# Nanobody variants against a Thermoprotei thioesterase

The site on this Thermoprotei thioesterase posed a mixed chemical problem. Nonpolar side chains lay among acidic residues and exposed backbone on a surface of helix, strand and loop, so a binder had to cover the former while compensating the polar groups for any water it displaced.

Target sequence: MNNYLRTEPLFNFVGLEFLEISDGFVRARFPYKREILRRGGMVHGGVIMTVIDTVLGTAVMTINDGVDQYTAELKVHFLEPLINGPFTVDGKVIRAGRYLAVAEAQVYDANNRLCALGVGTWFMVKNRNKQVSGGNDHGSS

Starting nanobody (VHH): QLQLVESGGGLVQAGGSMRLSCAASRNFDFNYAGWHRQAPGKQRELVAKIMIFFISYADSVKGRFTISRDNTKNTVYLQMNSLKVEDTAVYYCAARPASDGRWYWGQGTQVTVSS

Co-folded model of the target and the binder:
Amino acid sequence: MNNYLRTEPLFNFVGLEFLEISDGFVRARFPYKREILRRGGMVHGGVIMTVIDTVLGTAVMTINDGVDQYTAELKVHFLEPLINGPFTVDGKVIRAGRYLAVAEAQVYDANNRLCALGVGTWFMVKNRNKQVSGGNDHGSS
Amino acid sequence: QLQLVESGGGLVQAGGSMRLSCAASRNFDFNYAGWHRQAPGKQRELVAKIMIFFISYADSVKGRFTISRDNTKNTVYLQMNSLKVEDTAVYYCAARPASDGRWYWGQGTQVTVSS
Repeated sequence: MNNYLRTEPLFNFVGLEFLEISDGFVRARFPYKREILRRGGMVHGGVIMTVIDTVLGTAVMTINDGVDQYTAELKVHFLEPLINGPFTVDGKVIRAGRYLAVAEAQVYDANNRLCALGVGTWFMVKNRNKQVSGGNDHGSS
Repeated sequence: QLQLVESGGGLVQAGGSMRLSCAASRNFDFNYAGWHRQAPGKQRELVAKIMIFFISYADSVKGRFTISRDNTKNTVYLQMNSLKVEDTAVYYCAARPASDGRWYWGQGTQVTVSS
């Protein structure tokens, strides 16, 4: 069982499932379901953005050798409505320097049609100026 | 408040083995757990991490170190074999529980490898 889906209410609500996590790459899947739709019967754009941010943040985390990370920018192009589920999300790190990673995502429907494209930038924190015991002040995806 | 407590460090001869433990103060599922180390005069570096089904290691420890976890004990382990003097450092546990998304760090445990 993928424990992240059970313990994170938003992703459990979406039905997000990780299929592959490897160096700089994540594949995930989520279903068509009533609770995530907007008027008109397609997946809400905000849900698509949330899934892309999660998938890309996870991909960046696989190559981040630092202590934390933050989403600095995410742009999403909605190319086709997400109607024919399940949907597959591929995310990969395009380039990682010491402090910044750029990653891209593609979202496909059940007919392998490209429905959304995302690109974002993550800051990777390499050092902290303060000691942290039992806590972390910088949350990230 | 979640606390992470490292244990198992100490003095060991080169070529020896040692297991570090990182126990959480309460029951969590972890998104991420990892071990970092900091040698005198050097920057803190990632040694090993575990995320869902993904595990990765620094090149310098591949084949010698193994990260694992026991969710029933809320504990993450680092098994260190074939230890080298260069492995001498303070080792820190880091974790991000799924429930609150915050990063937590332990206080560190000293590992000293003598020749």

All structures were computed, and every outcome was a prediction from a modeled interface score rather than a measurement. Residues were numbered sequentially along each chain, not by an antibody scheme. Each step mutated the binder and was compared with the best design so far.

(1) W103H, in CDR3, ranked far lower than the starting design. The tryptophan had lain against target D68 and hydrogen-bonded to it, whereas the histidine variant could not be placed reliably. Histidine can also donate a hydrogen bond, so its smaller, more polar ring was the likelier cause.

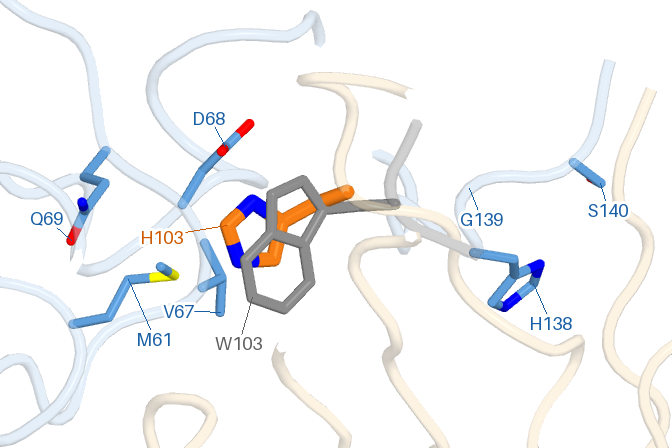
W103H near target M61, V67, D68 and Q69, with the old side chain in gray, the new one in orange and target residues in blue. Here and below, any dashes link polar atoms that lie close in one sampled model; the description keeps to bonds found in a majority of the models.

(2) R96L, also in CDR3, was predicted to weaken binding greatly. The arginine had only grazed target M61 and S141, yet leucine left no dependable model of the complex. Those sparse contacts did not explain the loss.

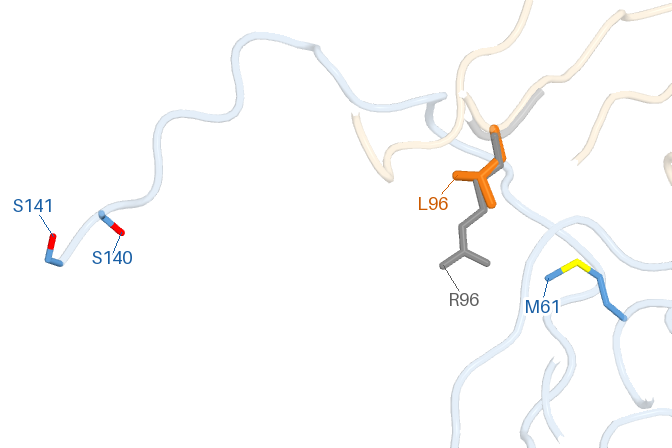
R96L beside target M61, S140 and S141.

(3) S56K, in CDR2, ranked higher and was carried forward. Serine had no consistent partner, while lysine formed a salt bridge with target D23 and a hydrogen bond to the backbone of target T62. Binder M51 also gained contact with target T58. The long cationic side chain probably reached polar groups that serine could not.

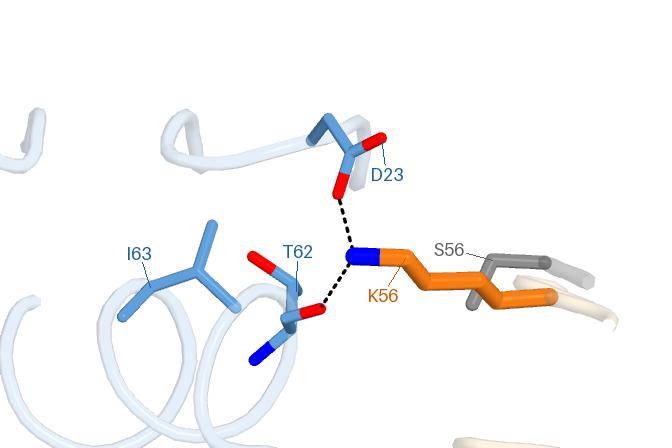
S56K with target D23, T62 and I63.

(4) W103V was far inferior by the score. Valine touched target V67 and D68 but lacked tryptophan's contact with target M61 and its hydrogen bond to D68. The binder shifted, and although its R96 gained a salt bridge with target D68, its Y32, M51 and I52 each lost a contact. A small branched residue apparently could not maintain the original seating.

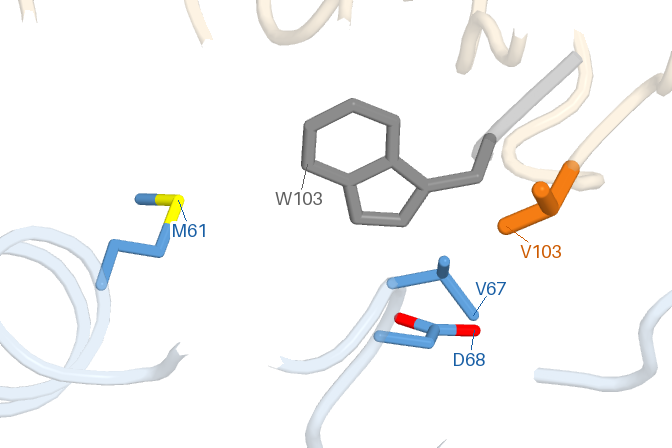
W103V near target M61, V67 and D68.

(5) I52S, in CDR2, was expected to give a much weaker binder. Isoleucine had rested against target Y4, F18 and I21. Serine retained only Y4 of these and added a hydrogen bond to target N2, which seemed poor compensation for uncovering a hydrophobic patch.

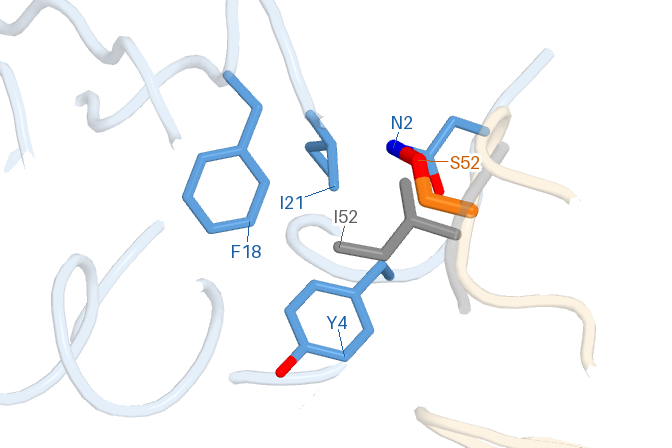
I52S among target N2, Y4, F18 and I21.

(6) K49S, in CDR2, ranked far lower. Lysine had donated hydrogen bonds to the backbone of target M61, T62 and N64, and with serine the binding arrangement became uncertain. Carbonyls at the end of a helix suit an ammonium group, and serine was presumably too short to reach them.

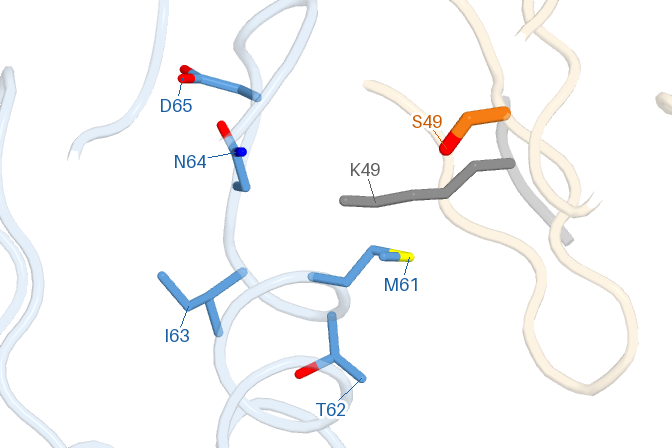
K49S alongside target residues M61 through D65.

(7) F54Y, in CDR2, was predicted to strengthen binding and joined S56K in the best design so far. The ring stayed against target I21, S22 and T62, while the contact with target D23 became a hydrogen bond. The added hydroxyl likely supplied a partner for the carboxylate without sacrificing aromatic packing.

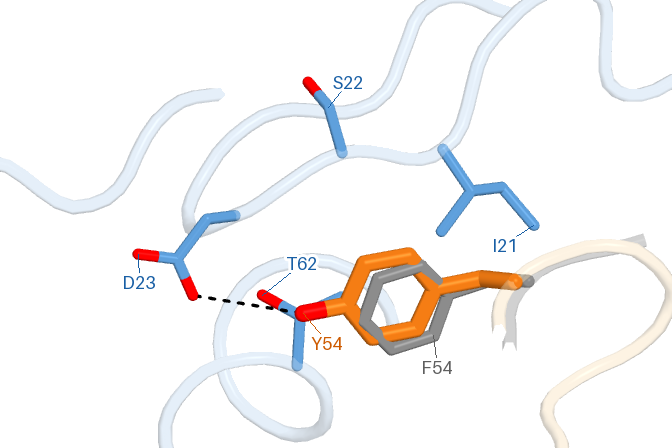
F54Y with target I21, S22, D23 and T62.

(8) By the score, K56I was far inferior. In the best design so far, the lysine bonded to the backbone of target T62 and now paired with target D65. The isoleucine variant yielded no trustworthy placement, consistent with a nonpolar side chain being ill suited to these acidic surroundings.

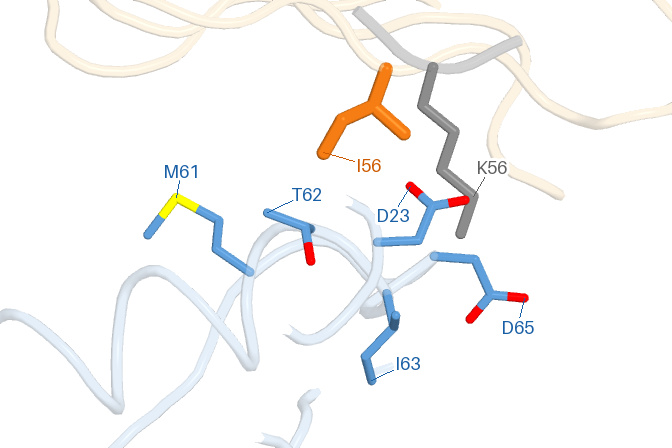
K56I near target D23, T62 and D65.

(9) W103F ranked lower. Tryptophan only brushed the target in this background, around M61, D68 and H138. Phenylalanine settled against target D68, but binder A98 lost contact with target T7. These modest changes gave no clear account of the decline, and tryptophan was retained.

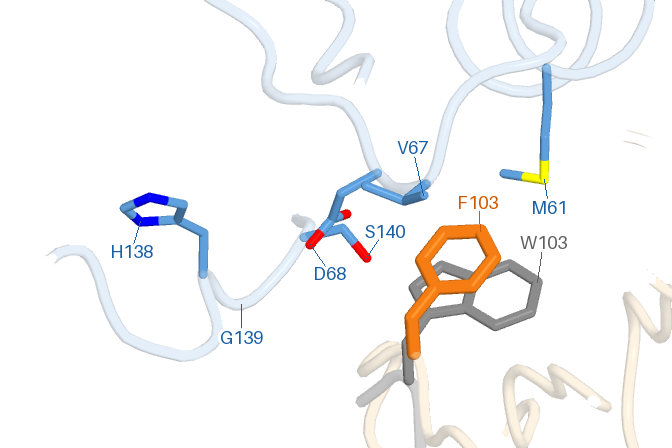
W103F beside target M61, V67, D68 and H138.

(10) M51E, in CDR2, was predicted to weaken binding. Methionine had covered T58, M61 and T62 on the target helix, whereas glutamate touched only M61. The binder moved, and its framework W105 parted from target R128. Burying a carboxylate against this uncharged stretch of helix was probably costly.

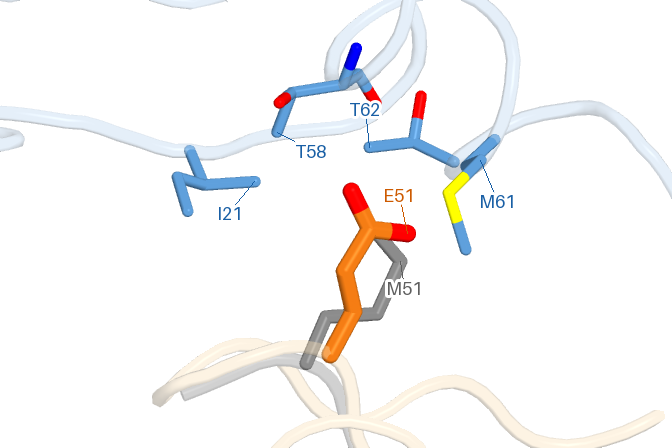
M51E with target I21, T58, M61 and T62.

(11) M51V ranked far higher and became part of the best design so far. Valine kept target M61 and T62 but gave up T58. Binder D29 gained hydrogen bonds to the side chain and backbone of target T7, which binder A98 no longer touched, and binder K49 replaced K56 in bonding to the target T62 backbone. A compact nonpolar residue may have let these polar groups settle more favorably.

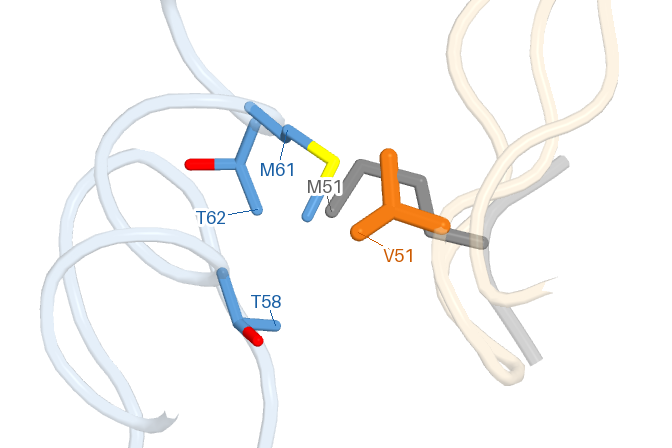
M51V against target T58, M61 and T62.

(12) D29F, in CDR1, left the ranking about the same and was not kept. Aspartate had hydrogen-bonded to target T7 and the backbone of target R6. Phenylalanine instead lay against target Y4, L5, E8 and F11, suggesting a roughly even trade of hydrogen bonds for buried surface.

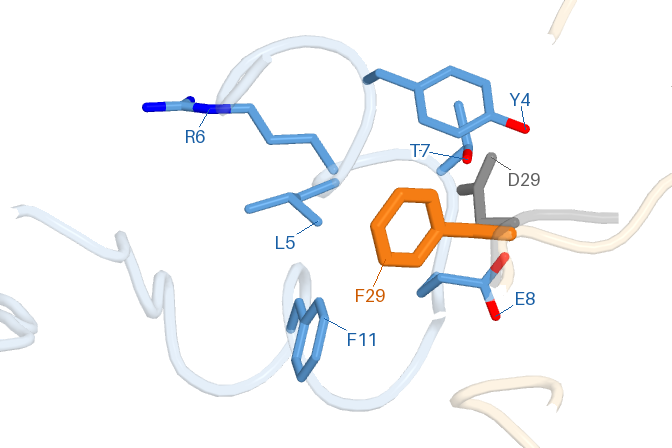
D29F near target Y4, L5, R6, T7, E8 and F11.

(13) F30W, also in CDR1, was about equivalent by the score, and phenylalanine stayed. Either ring made only glancing contact with target Y4. Binder D29 and A98 gained contacts with target E8 and F11, respectively, but position 30 itself appeared peripheral.

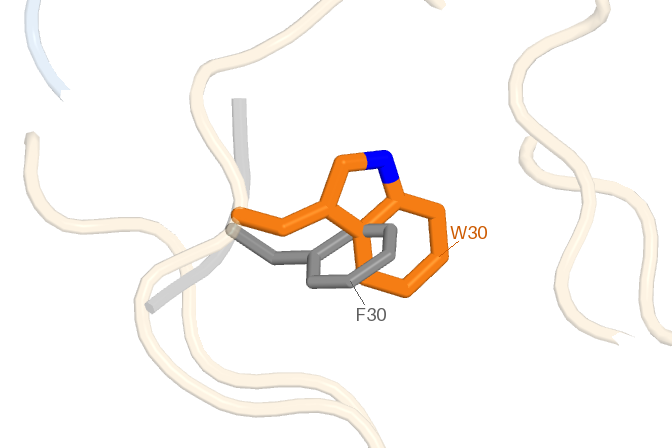
F30W, with no target residue close enough to be drawn.

(14) With K49Y, the design was expected to be a far weaker binder. Tyrosine bonded to the backbone of target M61 and T62 but lost lysine's bond to the target N64 backbone and its salt bridge with target D65. The binder shifted, and its D29, V51 and Y54 each lost an interaction. Together with K49S, this suggested that the position needed both reach and positive charge.

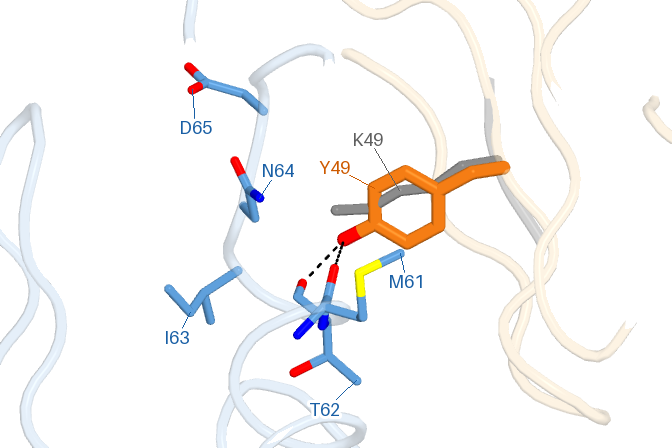
K49Y alongside target residues M61 through D65.

(15) W103F, repeated with V51 present, ranked about level and was not adopted. Phenylalanine preserved tryptophan's contacts with target M61, D68 and Q69, though not V67. The contrast with step 9 suggested that tolerance of the smaller ring depended on the rest of the interface.

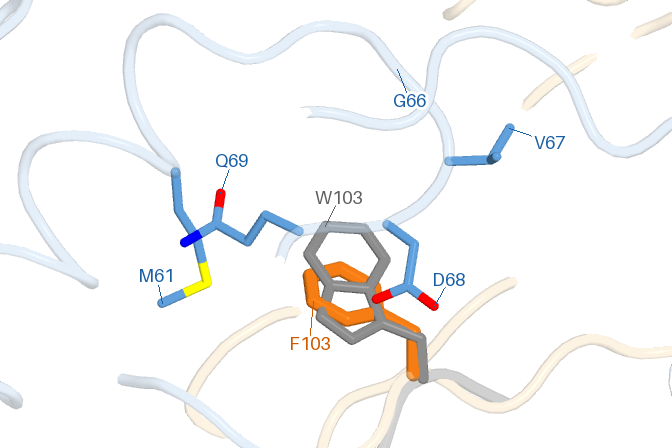
W103F with target M61, V67, D68 and Q69.

(16) N31M, in CDR1, was predicted to leave binding essentially unchanged and was set aside. Asparagine had scarcely reached target L5 and M61, while methionine pressed against target F11 and M61. That gain may have been offset as binder F53 left target Y4 and binder D29 approached the like charge of target E8.

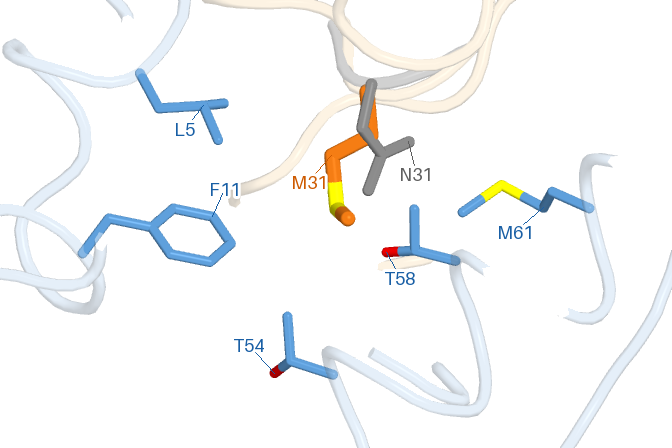
N31M among target L5, F11, T58 and M61.

(17) Y32H, in CDR1, was inferior by the score. Both rings contacted target M61. Binder D29 gained a salt bridge with target R6, but binder K49 and S99 lost hydrogen bonds to target T62 and E8, respectively, and binder W103 left target M61. The larger tyrosine may have supported these surrounding contacts.

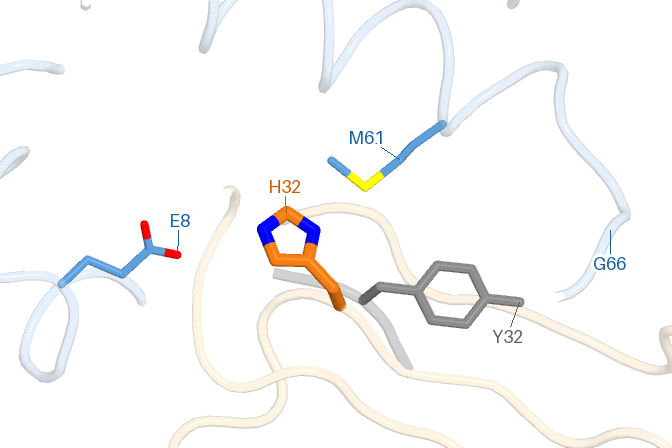
Y32H near target E8, M61 and G66.

(18) N31V ranked about the same, so asparagine remained. Like methionine, valine replaced marginal contacts with packing against target F11 and M61, and binder D29 again came close to target E8. Added nonpolar contact at this position seemed to bring no net benefit.

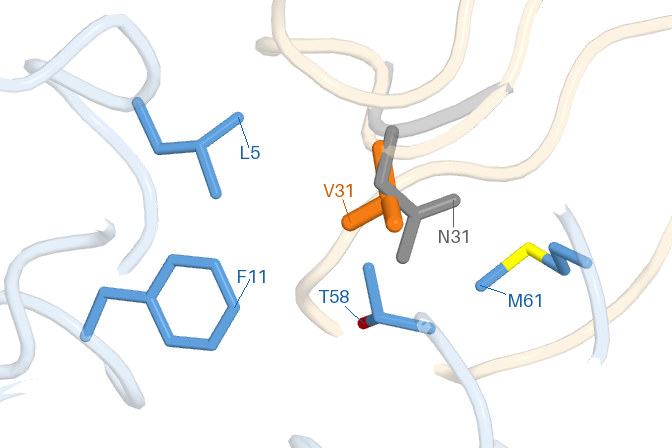
N31V beside target L5, F11, T58 and M61.

The best design overall carried M51V+F54Y+S56K. It ranked far higher than the starting design, and its interface was modeled with confidence.

Final sequence: QLQLVESGGGLVQAGGSMRLSCAASRNFDFNYAGWHRQAPGKQRELVAKIVIFYIKYADSVKGRFTISRDNTKNTVYLQMNSLKVEDTAVYYCAARPASDGRWYWGQGTQVTVSS

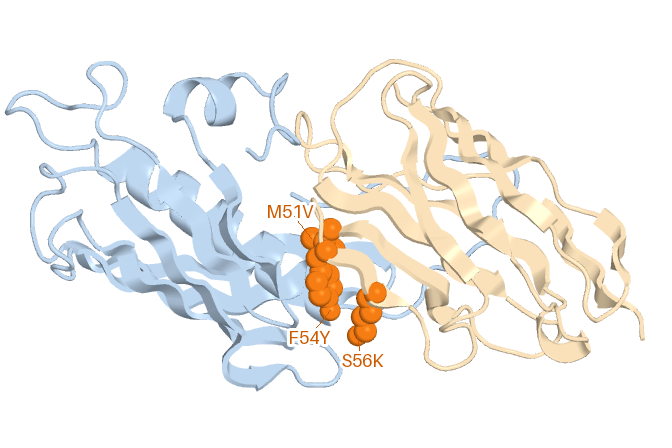
The whole final complex, with the target in pale blue, the binder in pale orange and the side chains of M51V+F54Y+S56K as orange spheres.

The predictions favored an interface carried mainly by CDR2. Its polar part called for lysine at binder position 49, facing the target backbone at M61, T62 and N64, and another lysine at 56, within reach of target D23 or D65. Its nonpolar part called for compact valine at 51 against the target helix and isoleucine at 52 against target Y4, F18 and I21. Tyrosine at 54 served both roles, combining ring packing with a hydrogen bond to target D23.

Outside CDR2, the predictions favored tyrosine at binder position 32, arginine at 96 and a large aromatic residue at 103, most dependably tryptophan. Positions 29, 30 and 31 tolerated the mutations tried without benefiting. The changes to avoid, according to the models, were replacing either lysine with a neutral residue, putting polar or acidic side chains at 51 or 52, exchanging R96 for leucine, and reducing Y32 to histidine or W103 to histidine or valine.